# Fitting a helical minibinder to an actinomycete cyclase/dehydrase

This site on a cyclase/dehydrase from Actinomycetes poses a problem of mixed chemistry. A tryptophan and several aliphatic side chains form a greasy surface, bordered by loops that present aspartates and exposed backbone. A binder has to cover the hydrophobic part while accommodating polar groups that would otherwise bond to water.

Target sequence: MPEIQADTLIQGRTPDEVWTLVKDSSLVASRARHVVAVRPLSEQDKTFRINEWTVLLNGSEVTWRQREAAGPGLQLRFEQTAGDLEKLSGEWSLSADGDGTRVSFVLAYELGVDGLAPLLDPIWSQSFRAHADELLRALTACAA

Starting binder, 65 residues: SLAEEMKEDLQYYVDLLNSSPEEKTADIKMQYSFKFVKWHKKFKSLGDEKSLQALLDFVIEALKQ

Computed backbone of the complex, before any changes:
Amino acid sequence: MPEIQADTLIQGRTPDEVWTLVKDSSLVASRARHVVAVRPLSEQDKTFRINEWTVLLNGSEVTWRQREAAGPGLQLRFEQTAGDLEKLSGEWSLSADGDGTRVSFVLAYELGVDGLAPLLDPIWSQSFRAHADELLRALTACAA
Amino acid sequence: SLAEEMKEDLQYYVDLLNSSPEEKTADIKMQYSFKFVKWHKKFKSLGDEKSLQALLDFVIEALKQ
């Protein structure tokens, strides 16, 4: 199961300040050039929420629904509940780093294409890495 | 048939890759890969093992060329 890890340092913002931004998926998505839409499908103030994401991955519109929930500490976990891939999950994690906040983003996926995944994984991993990098850039822009 | 529709759908991208400059192939490869994933999921959900095998055979044959 391929995994993408990316991180960035947001200078001059506390983890709690960055957390208010990370929790607002629509705000972060509005600044991300490759995110077409984030559509709320459930009440957003419960233990978890369901959102539908539509993202351009190397020019292809990929849509999935995911459960999003706070984890221990300052974590936002997500897991696909419906979509074209067999599995899609990950998390945002925040920690103090000097006078700023280190933001870690992890995404793991499974295509579900029998033994052909190694043939397809390179372009999918590249595409998801670009998505992760853009999300971190968008979050940084929100924090500026 | 769905299998024939699948072959036409995927053949379009194979032809496009073969006729495109190297620097423009990433988008086409992703489009092809996404179409493959969607057809695979569709045939699997329908229990259409014959069409699923046709899909796998198509991809293996395309790689040989």
């Amino acid at each position: 199961m391929p995994e993408i890890q990316a991180d960035t340092l947001i200078q001059g913002r506390t983890p709690d300040e960055v957390w208010t931004l990370v929790k607002d998926s629509s705000l972060v998505a509005s600044r991300a050039r490759h995110v077409v839409a984030v559509r709320p499908l459930s009440e957003q103030d419960k233990t978890f929420r369901i959102n539908e994401w539509t993202v351009l991955l190397n020019g292809s519109e990929v849509t999935w629904r995911q459960r999003e929930a706070a984890g221990p500490g300052l974590q936002l976990r997500f897991e696909q509940t419906a979509g074209d891939l067999e599995k899609l999950s990950g998390e945002w994690s925040l920690s103090a780093d000097g006078d700023g906040t280190r933001v870690s983003f992890v995404l793991a996926y499974e295509l579900g294409v029998d033994g052909l995944a190694p043939l397809l994984d390179p372009i999918w991993s590249q595409s998801f890495r670009a998505h992760a990098d853009e999300l971190l850039r968008a979050l940084t822009a929100c924090a500026a | 048939s769905l299998a024939e529709e699948m072959k036409e759908d995927l053949q379009y991208y194979v032809d496009l890759l073969n006729s495109s400059p190297e620097e423009k192939t990433a988008d086409i490869k992703m489009q092809y890969s996404f179409k493959f994933v969607k057809w695979h999921k569709k045939f699997k959900s329908l229990g259409d093992e014959k069409s699923l095998q046709a899909l796998l055979d198509f991809v293996i044959e395309a790689l040989k060329q």

Every structure and outcome here reflects how a prediction model sees the interface, and none is a laboratory measurement.

The binder lays its second helix across the site, with M30, S33, F34 and V37 gathered around target W124. Its third helix adds L56 and L63 along one side. All edits are to the binder, and each mutant is compared with the working design, meaning the best one so far.

## Helix 2 beside target N58 and I123

The first mutant, M30→I, has far lower predicted affinity. Binder M30 reaches between target L57 and N58 on one side and I123, W124 and S127 on the other. The isoleucine version cannot be placed reliably on the target, so there are no new contacts to inspect. Both residues are hydrophobic, but isoleucine is shorter and branches next to the backbone, so it may lack the reach and flexibility needed here. Methionine stays.

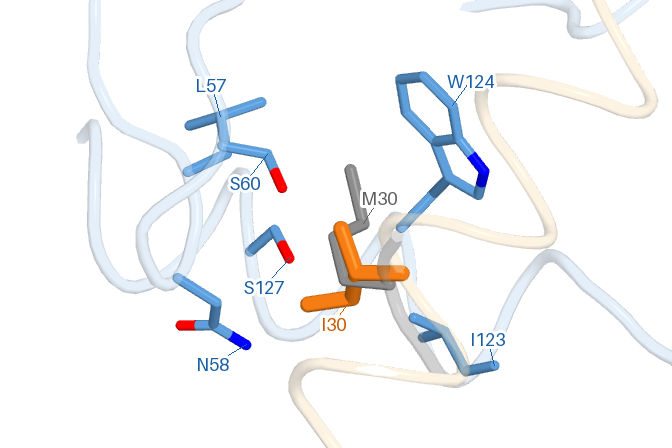
M30→I is shown with the old side chain in gray, the new one in orange, and target residues including L57, N58, I123 and W124 in blue. These views use one predicted model apiece and draw its polar contacts as dashes; the text follows the consensus of the predictions, so the two can differ.

With A26→K, one turn earlier on the helix, predicted affinity is about the same. The alanine only grazes target I123, whereas lysine lies against target N58, I123 and Q126. Meanwhile binder V37 loses contact with target W124. Touching more of the rim brings no evident benefit, and the edit is set aside.

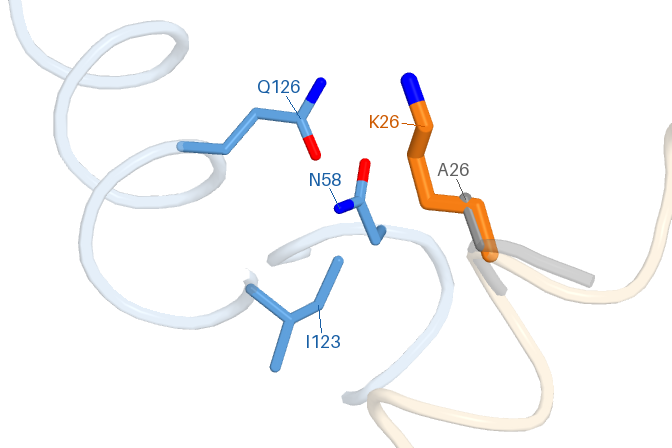
A26→K is shown beside target N58, I123 and Q126.

## The flank from target G112 to L119

H40→N + L63→F also leaves predicted affinity essentially unchanged. On helix 2, binder H40 rests against target V113 and hydrogen-bonds to target D114 and the G112 backbone. Asparagine keeps only the backbone bond, while phenylalanine on helix 3 meets target L119 as leucine does. New hydrogen bonds join binder D27 to target N58 and binder K44 to the target G112 backbone, so gains may offset losses. Neither edit is kept.

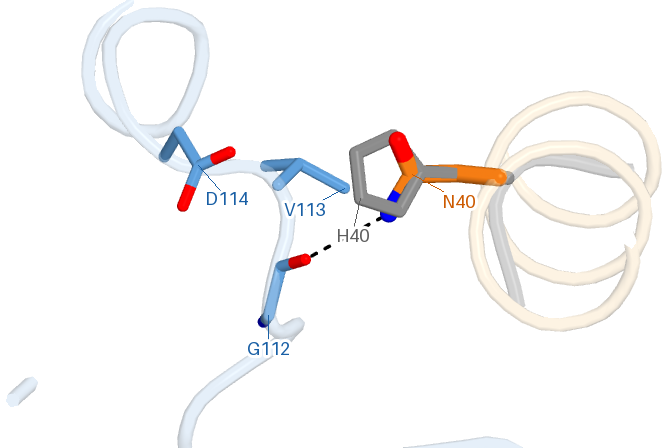
H40→N is shown with target G112, V113 and D114.

Predicted affinity is higher for L56→K + L63→A, and this mutant becomes the working design. Both positions lie on helix 3. Lysine preserves the leucine's contact with target L116, as its long hydrocarbon stem allows, while alanine retains only a faint touch on target L119. These contacts do not explain the gain. A positive charge near target D114 might help, but neither edit is tested alone, so the credit belongs to the pair.

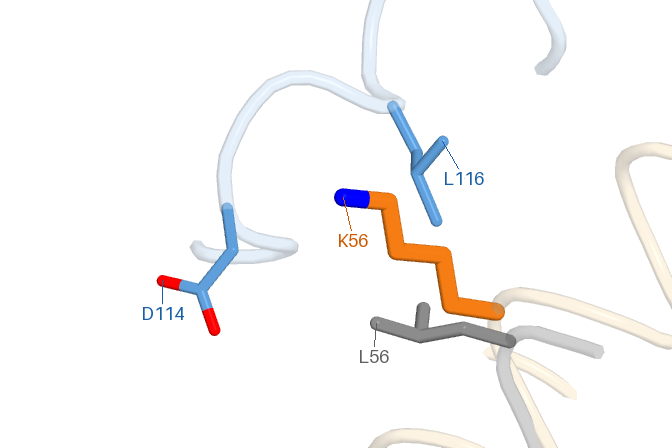
L56→K is shown with target D114 and L116.

Back on helix 2, H40→E makes predicted affinity far lower and is dropped. The histidine bonds to target D114 and the G112 backbone and leans on V113, whereas the glutamate mutant yields no dependable model of the complex. A charged glutamate cannot donate hydrogen bonds, and it would sit close to the acidic target D114. Repulsion is therefore a plausible cause.

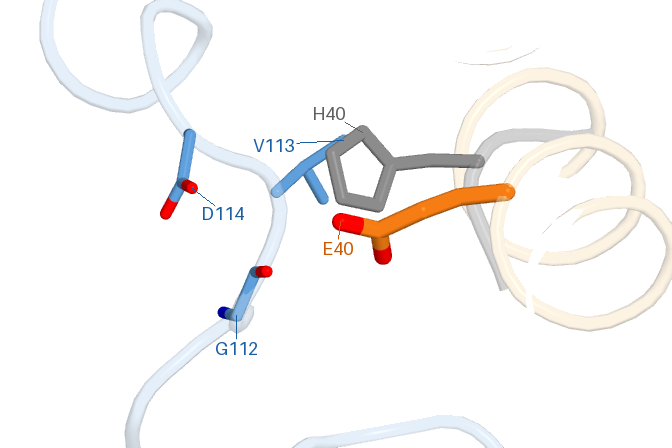
H40→E is shown at the target loop bearing G112, V113 and D114.

## The centre, around target S60, D84 and W124

F34→H, in the middle of helix 2, gives higher predicted affinity. Phenylalanine sits against target V62, D84 and W124, but has no donor to offer the aspartate. Histidine keeps a flat ring against target V62 and W124 and adds hydrogen bonds to target S60 and D84. It appears to suit both the greasy and the polar walls of this pocket, and H34 joins the working design.

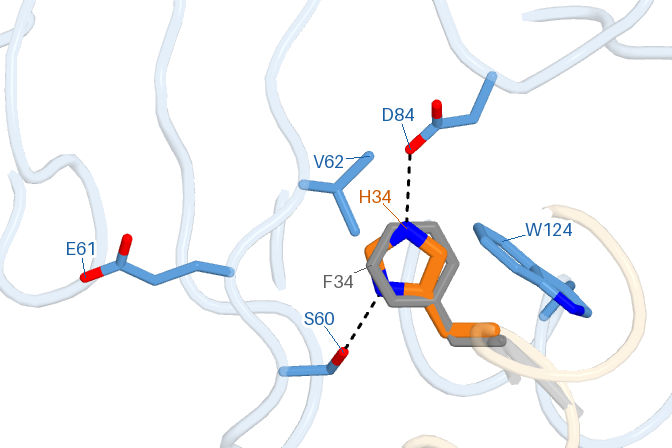
F34→H is shown among target S60, V62, D84 and W124.

For A26→T + H34→T, predicted affinity is lower. Binder T26 settles against target N58. Binder T34 still bonds to target S60, but gives up the histidine's bond to target D84 and its packing against V62 and W124. Binder V37 also leaves target L111, and a new salt bridge from binder K38 to target D84 does not rescue the mutant. Losing the ring is a likely cost, though the two edits cannot be separated. Both are discarded.

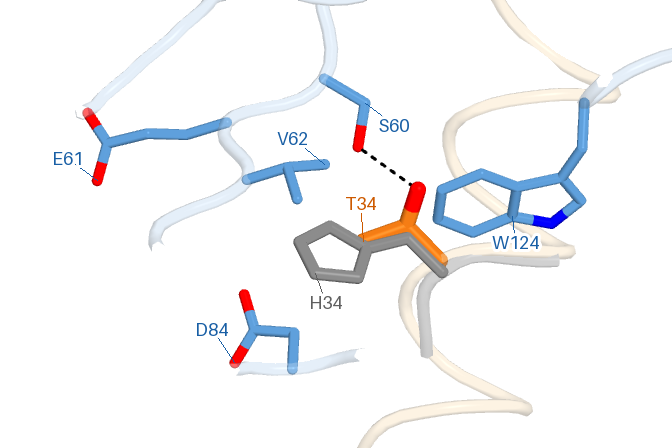
H34→T is shown with target S60, V62, D84 and W124.

H34→R sends predicted affinity far lower. Its local contacts look attractive: arginine still meets target V62 and W124, forms a salt bridge with D84 and bonds to the E61 backbone. However, the bond to target S60 is gone, binder V37 loses target L111 and W124, and binder D27 loses target N58. The longer side chain may prop the helix away from the surface, gaining a salt bridge at its neighbours' expense. H34 remains.

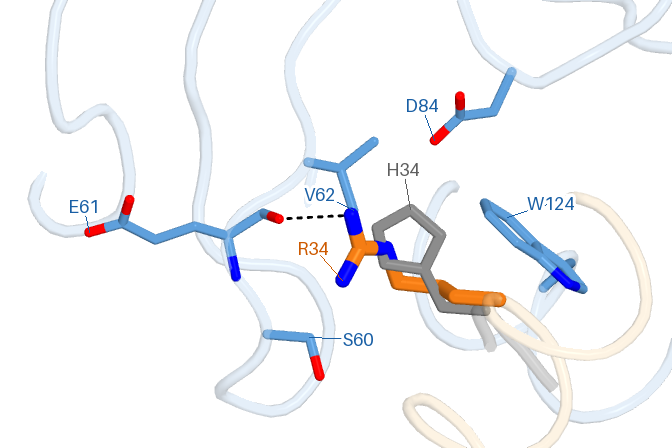
H34→R is shown with target S60, E61, V62, D84 and W124.

## Helix 2 against target V113 and its neighbours

When H40→E is made in the design that now carries H34, predicted affinity is again far lower. This time there is a structure to read. Glutamate touches target V113 but lacks the histidine's hydrogen bonds to target G112 and D114. Binder K44 picks up the target G112 backbone, yet binder V37 separates from target L111 and W124. This fits the idea that the acidic loop repels another acid, and H40 is retained.

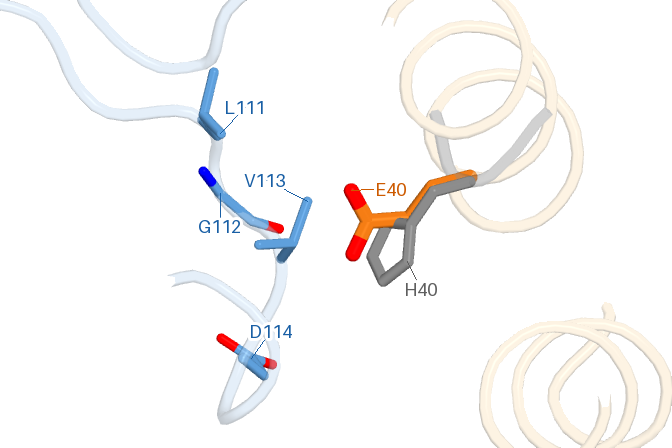
H40→E is shown with target L111, G112, V113 and D114.

The mutant F36→I has higher predicted affinity and becomes the working design. Phenylalanine spans target V113, L116 and L120, while isoleucine reaches only L120. Other residues close in: binder V37 meets target V113, binder V59 meets target L116, and binder A63 meets target L119. The gain comes even though target D114 loses its hydrogen bond with binder H40 and its salt bridge with binder K44. A smaller hydrophobic side chain probably lets both helices seat more snugly.

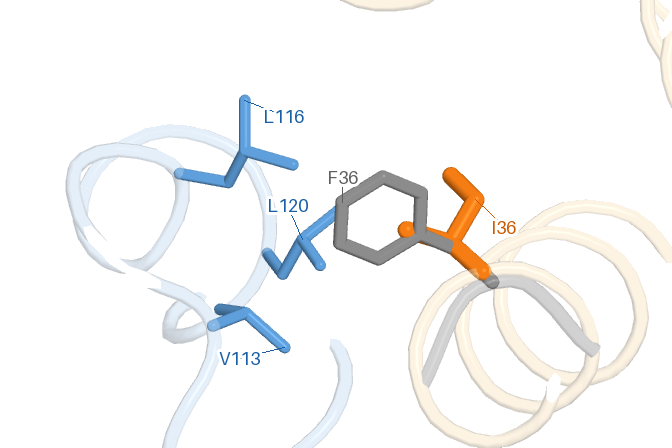
F36→I is shown facing target V113, L116 and L120.

## The two ends of the helix 2 contact face

M30→Q makes little difference to predicted affinity. Like methionine, glutamine lies against target L57, N58 and I123. It loses target W124, but touches S60 and hydrogen-bonds to N58 and S127. Nearby, binder H34 loses its bond to target S60. Since polar glutamine is tolerated and hydrophobic isoleucine is not, a long, flexible shape seems to matter more than greasiness. The working design keeps M30.

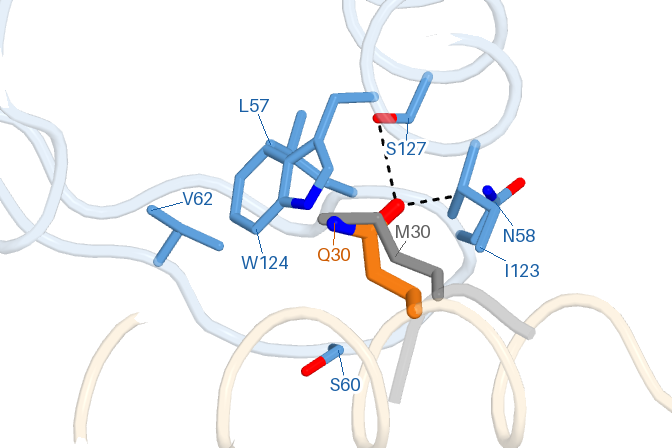
M30→Q is shown among target L57, N58, S60, I123, W124 and S127.

At the other end, H40→R results in lower predicted affinity. Arginine preserves the bond to the target G112 backbone and the contact with V113, but leaves D114 and forms a salt bridge with target E86. Binder K44 also pairs with target E86, while binder V37 slips off target V113. The contacts do not clearly account for the drop, though removing water from a charged group may cost more than the bridges return. The edit is not kept.

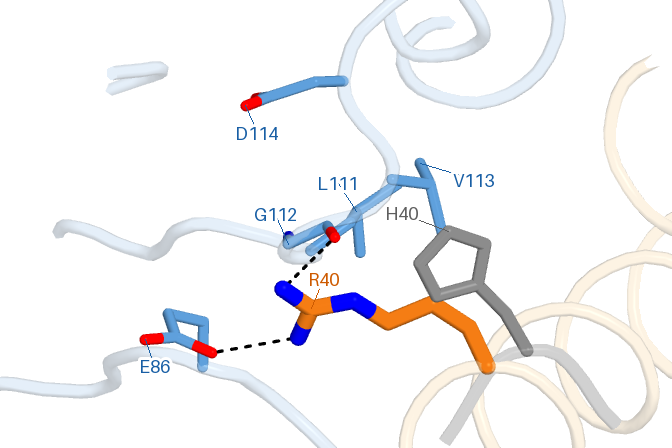
H40→R is shown with target E86, G112, V113 and D114.

Predicted affinity holds steady with D27→E. The aspartate only brushes target N58, and glutamate's extra methylene makes that contact fuller without changing the charge. This rim contact seems to contribute little, so D27 stays.

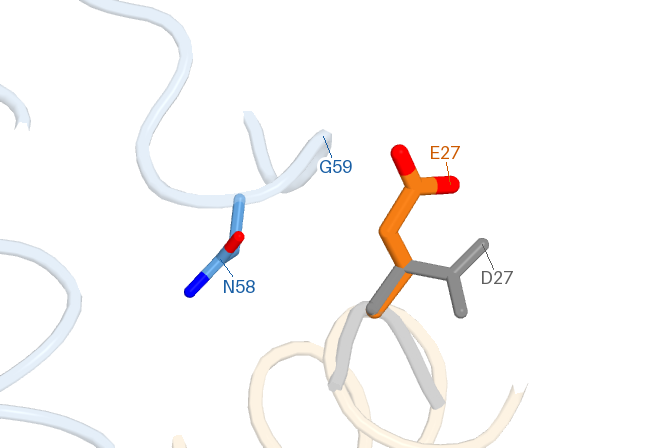
D27→E is shown beside target N58 and G59.

After H40→Y, predicted affinity is much the same. Tyrosine lies against target V113 and D114 as histidine does, but bonds to the backbone of D114 instead of G112. Binder K56 gains a salt bridge with target D114, and binder V37 loses target V113. Another uncharged ring appears to be a fair exchange, and the working design is unchanged.

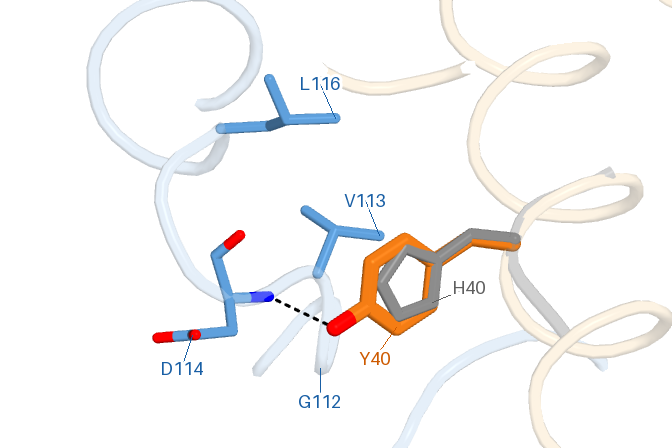
H40→Y is shown with target G112, V113, D114 and L116.

D27→K + S33→R produces no clear shift in predicted affinity. Binder position 27 trades its light touch on target N58 for contact with G59. Binder S33 nestles against target W124 and hydrogen-bonds to it, whereas arginine has a backbone-mediated bond to that residue and stretches over target L120 and I123. Elsewhere, binder M30 gains packing while K29, V37 and A63 lose some. These changes may cancel, and neither edit is carried forward.

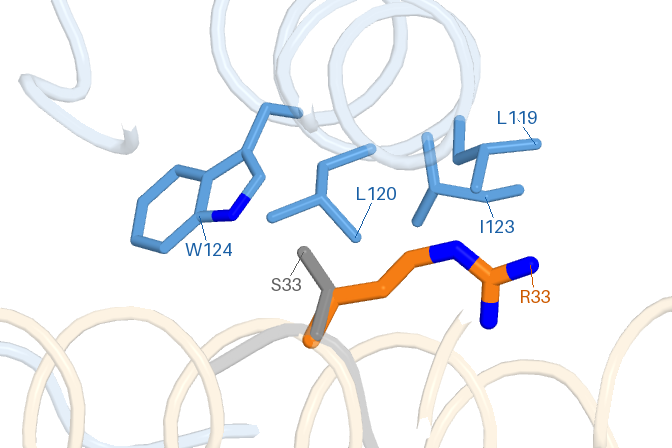
S33→R is shown with target L119, L120, I123 and W124.

With A26→Q + H40→F, predicted affinity is level with that of the working design. Glutamine reaches well beyond alanine, contacting target N58 and Q126 and bonding to S127 and the I123 backbone. Phenylalanine gives up the histidine's bond to target G112 and covers target V113, D114 and L116. That bond may be dispensable, or the glutamine may compensate for its loss. The pair is set aside.

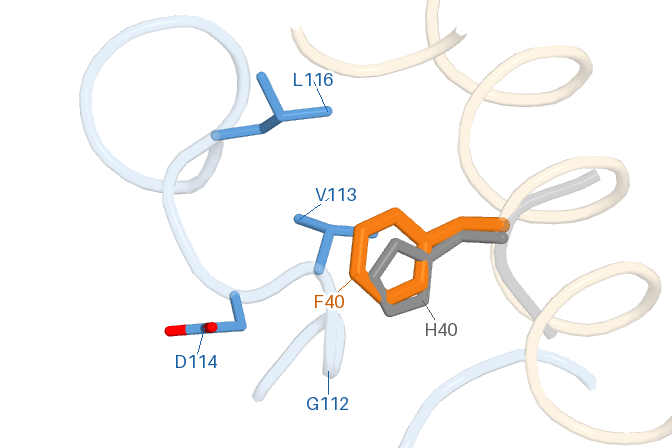
H40→F is shown with target G112, V113, D114 and L116.

## The whole interface

The best design of the series carries F34→H + F36→I + L56→K + L63→A. Its predicted affinity is far higher than that of the start, and its interface is modelled with confidence.

Final sequence: SLAEEMKEDLQYYVDLLNSSPEEKTADIKMQYSHKIVKWHKKFKSLGDEKSLQALKDFVIEAAKQ

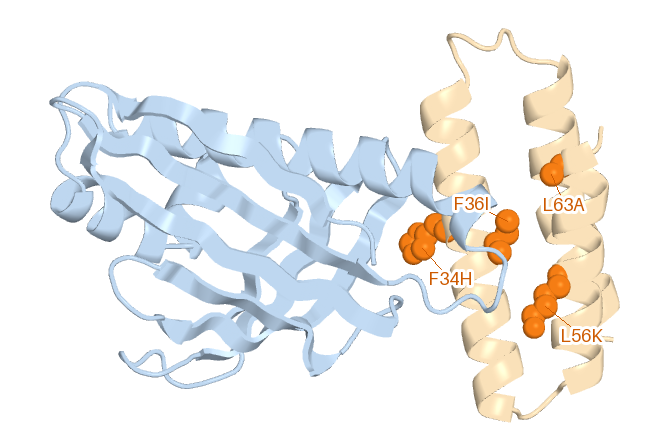
The final complex is shown with the target in pale blue, the binder in pale orange and the side chains that differ from the start as orange spheres.

The predictions favor an interface carried by binder helix 2, with M30, S33, H34 and V37 surrounding target W124. Binder position 30 suits a long, flexible side chain such as methionine or glutamine. Position 34 does best with histidine, whose compact ring packs while bonding to target S60 and D84. At binder position 36, isoleucine is preferred to the bulkier phenylalanine. Position 40 accepts histidine or tyrosine, and also asparagine or phenylalanine within paired edits, which points to an uncharged residue. On helix 3, K56 and A63 are favored together.

The predictions argue against branching near the backbone at binder position 30, arginine and probably threonine at 34, and a full charge at 40, especially a negative one. Extra rim contacts from positions 26 and 27 bring no evident gain. New salt bridges also deserve caution when they come with looser packing of binder V37 against the target's hydrophobic surface.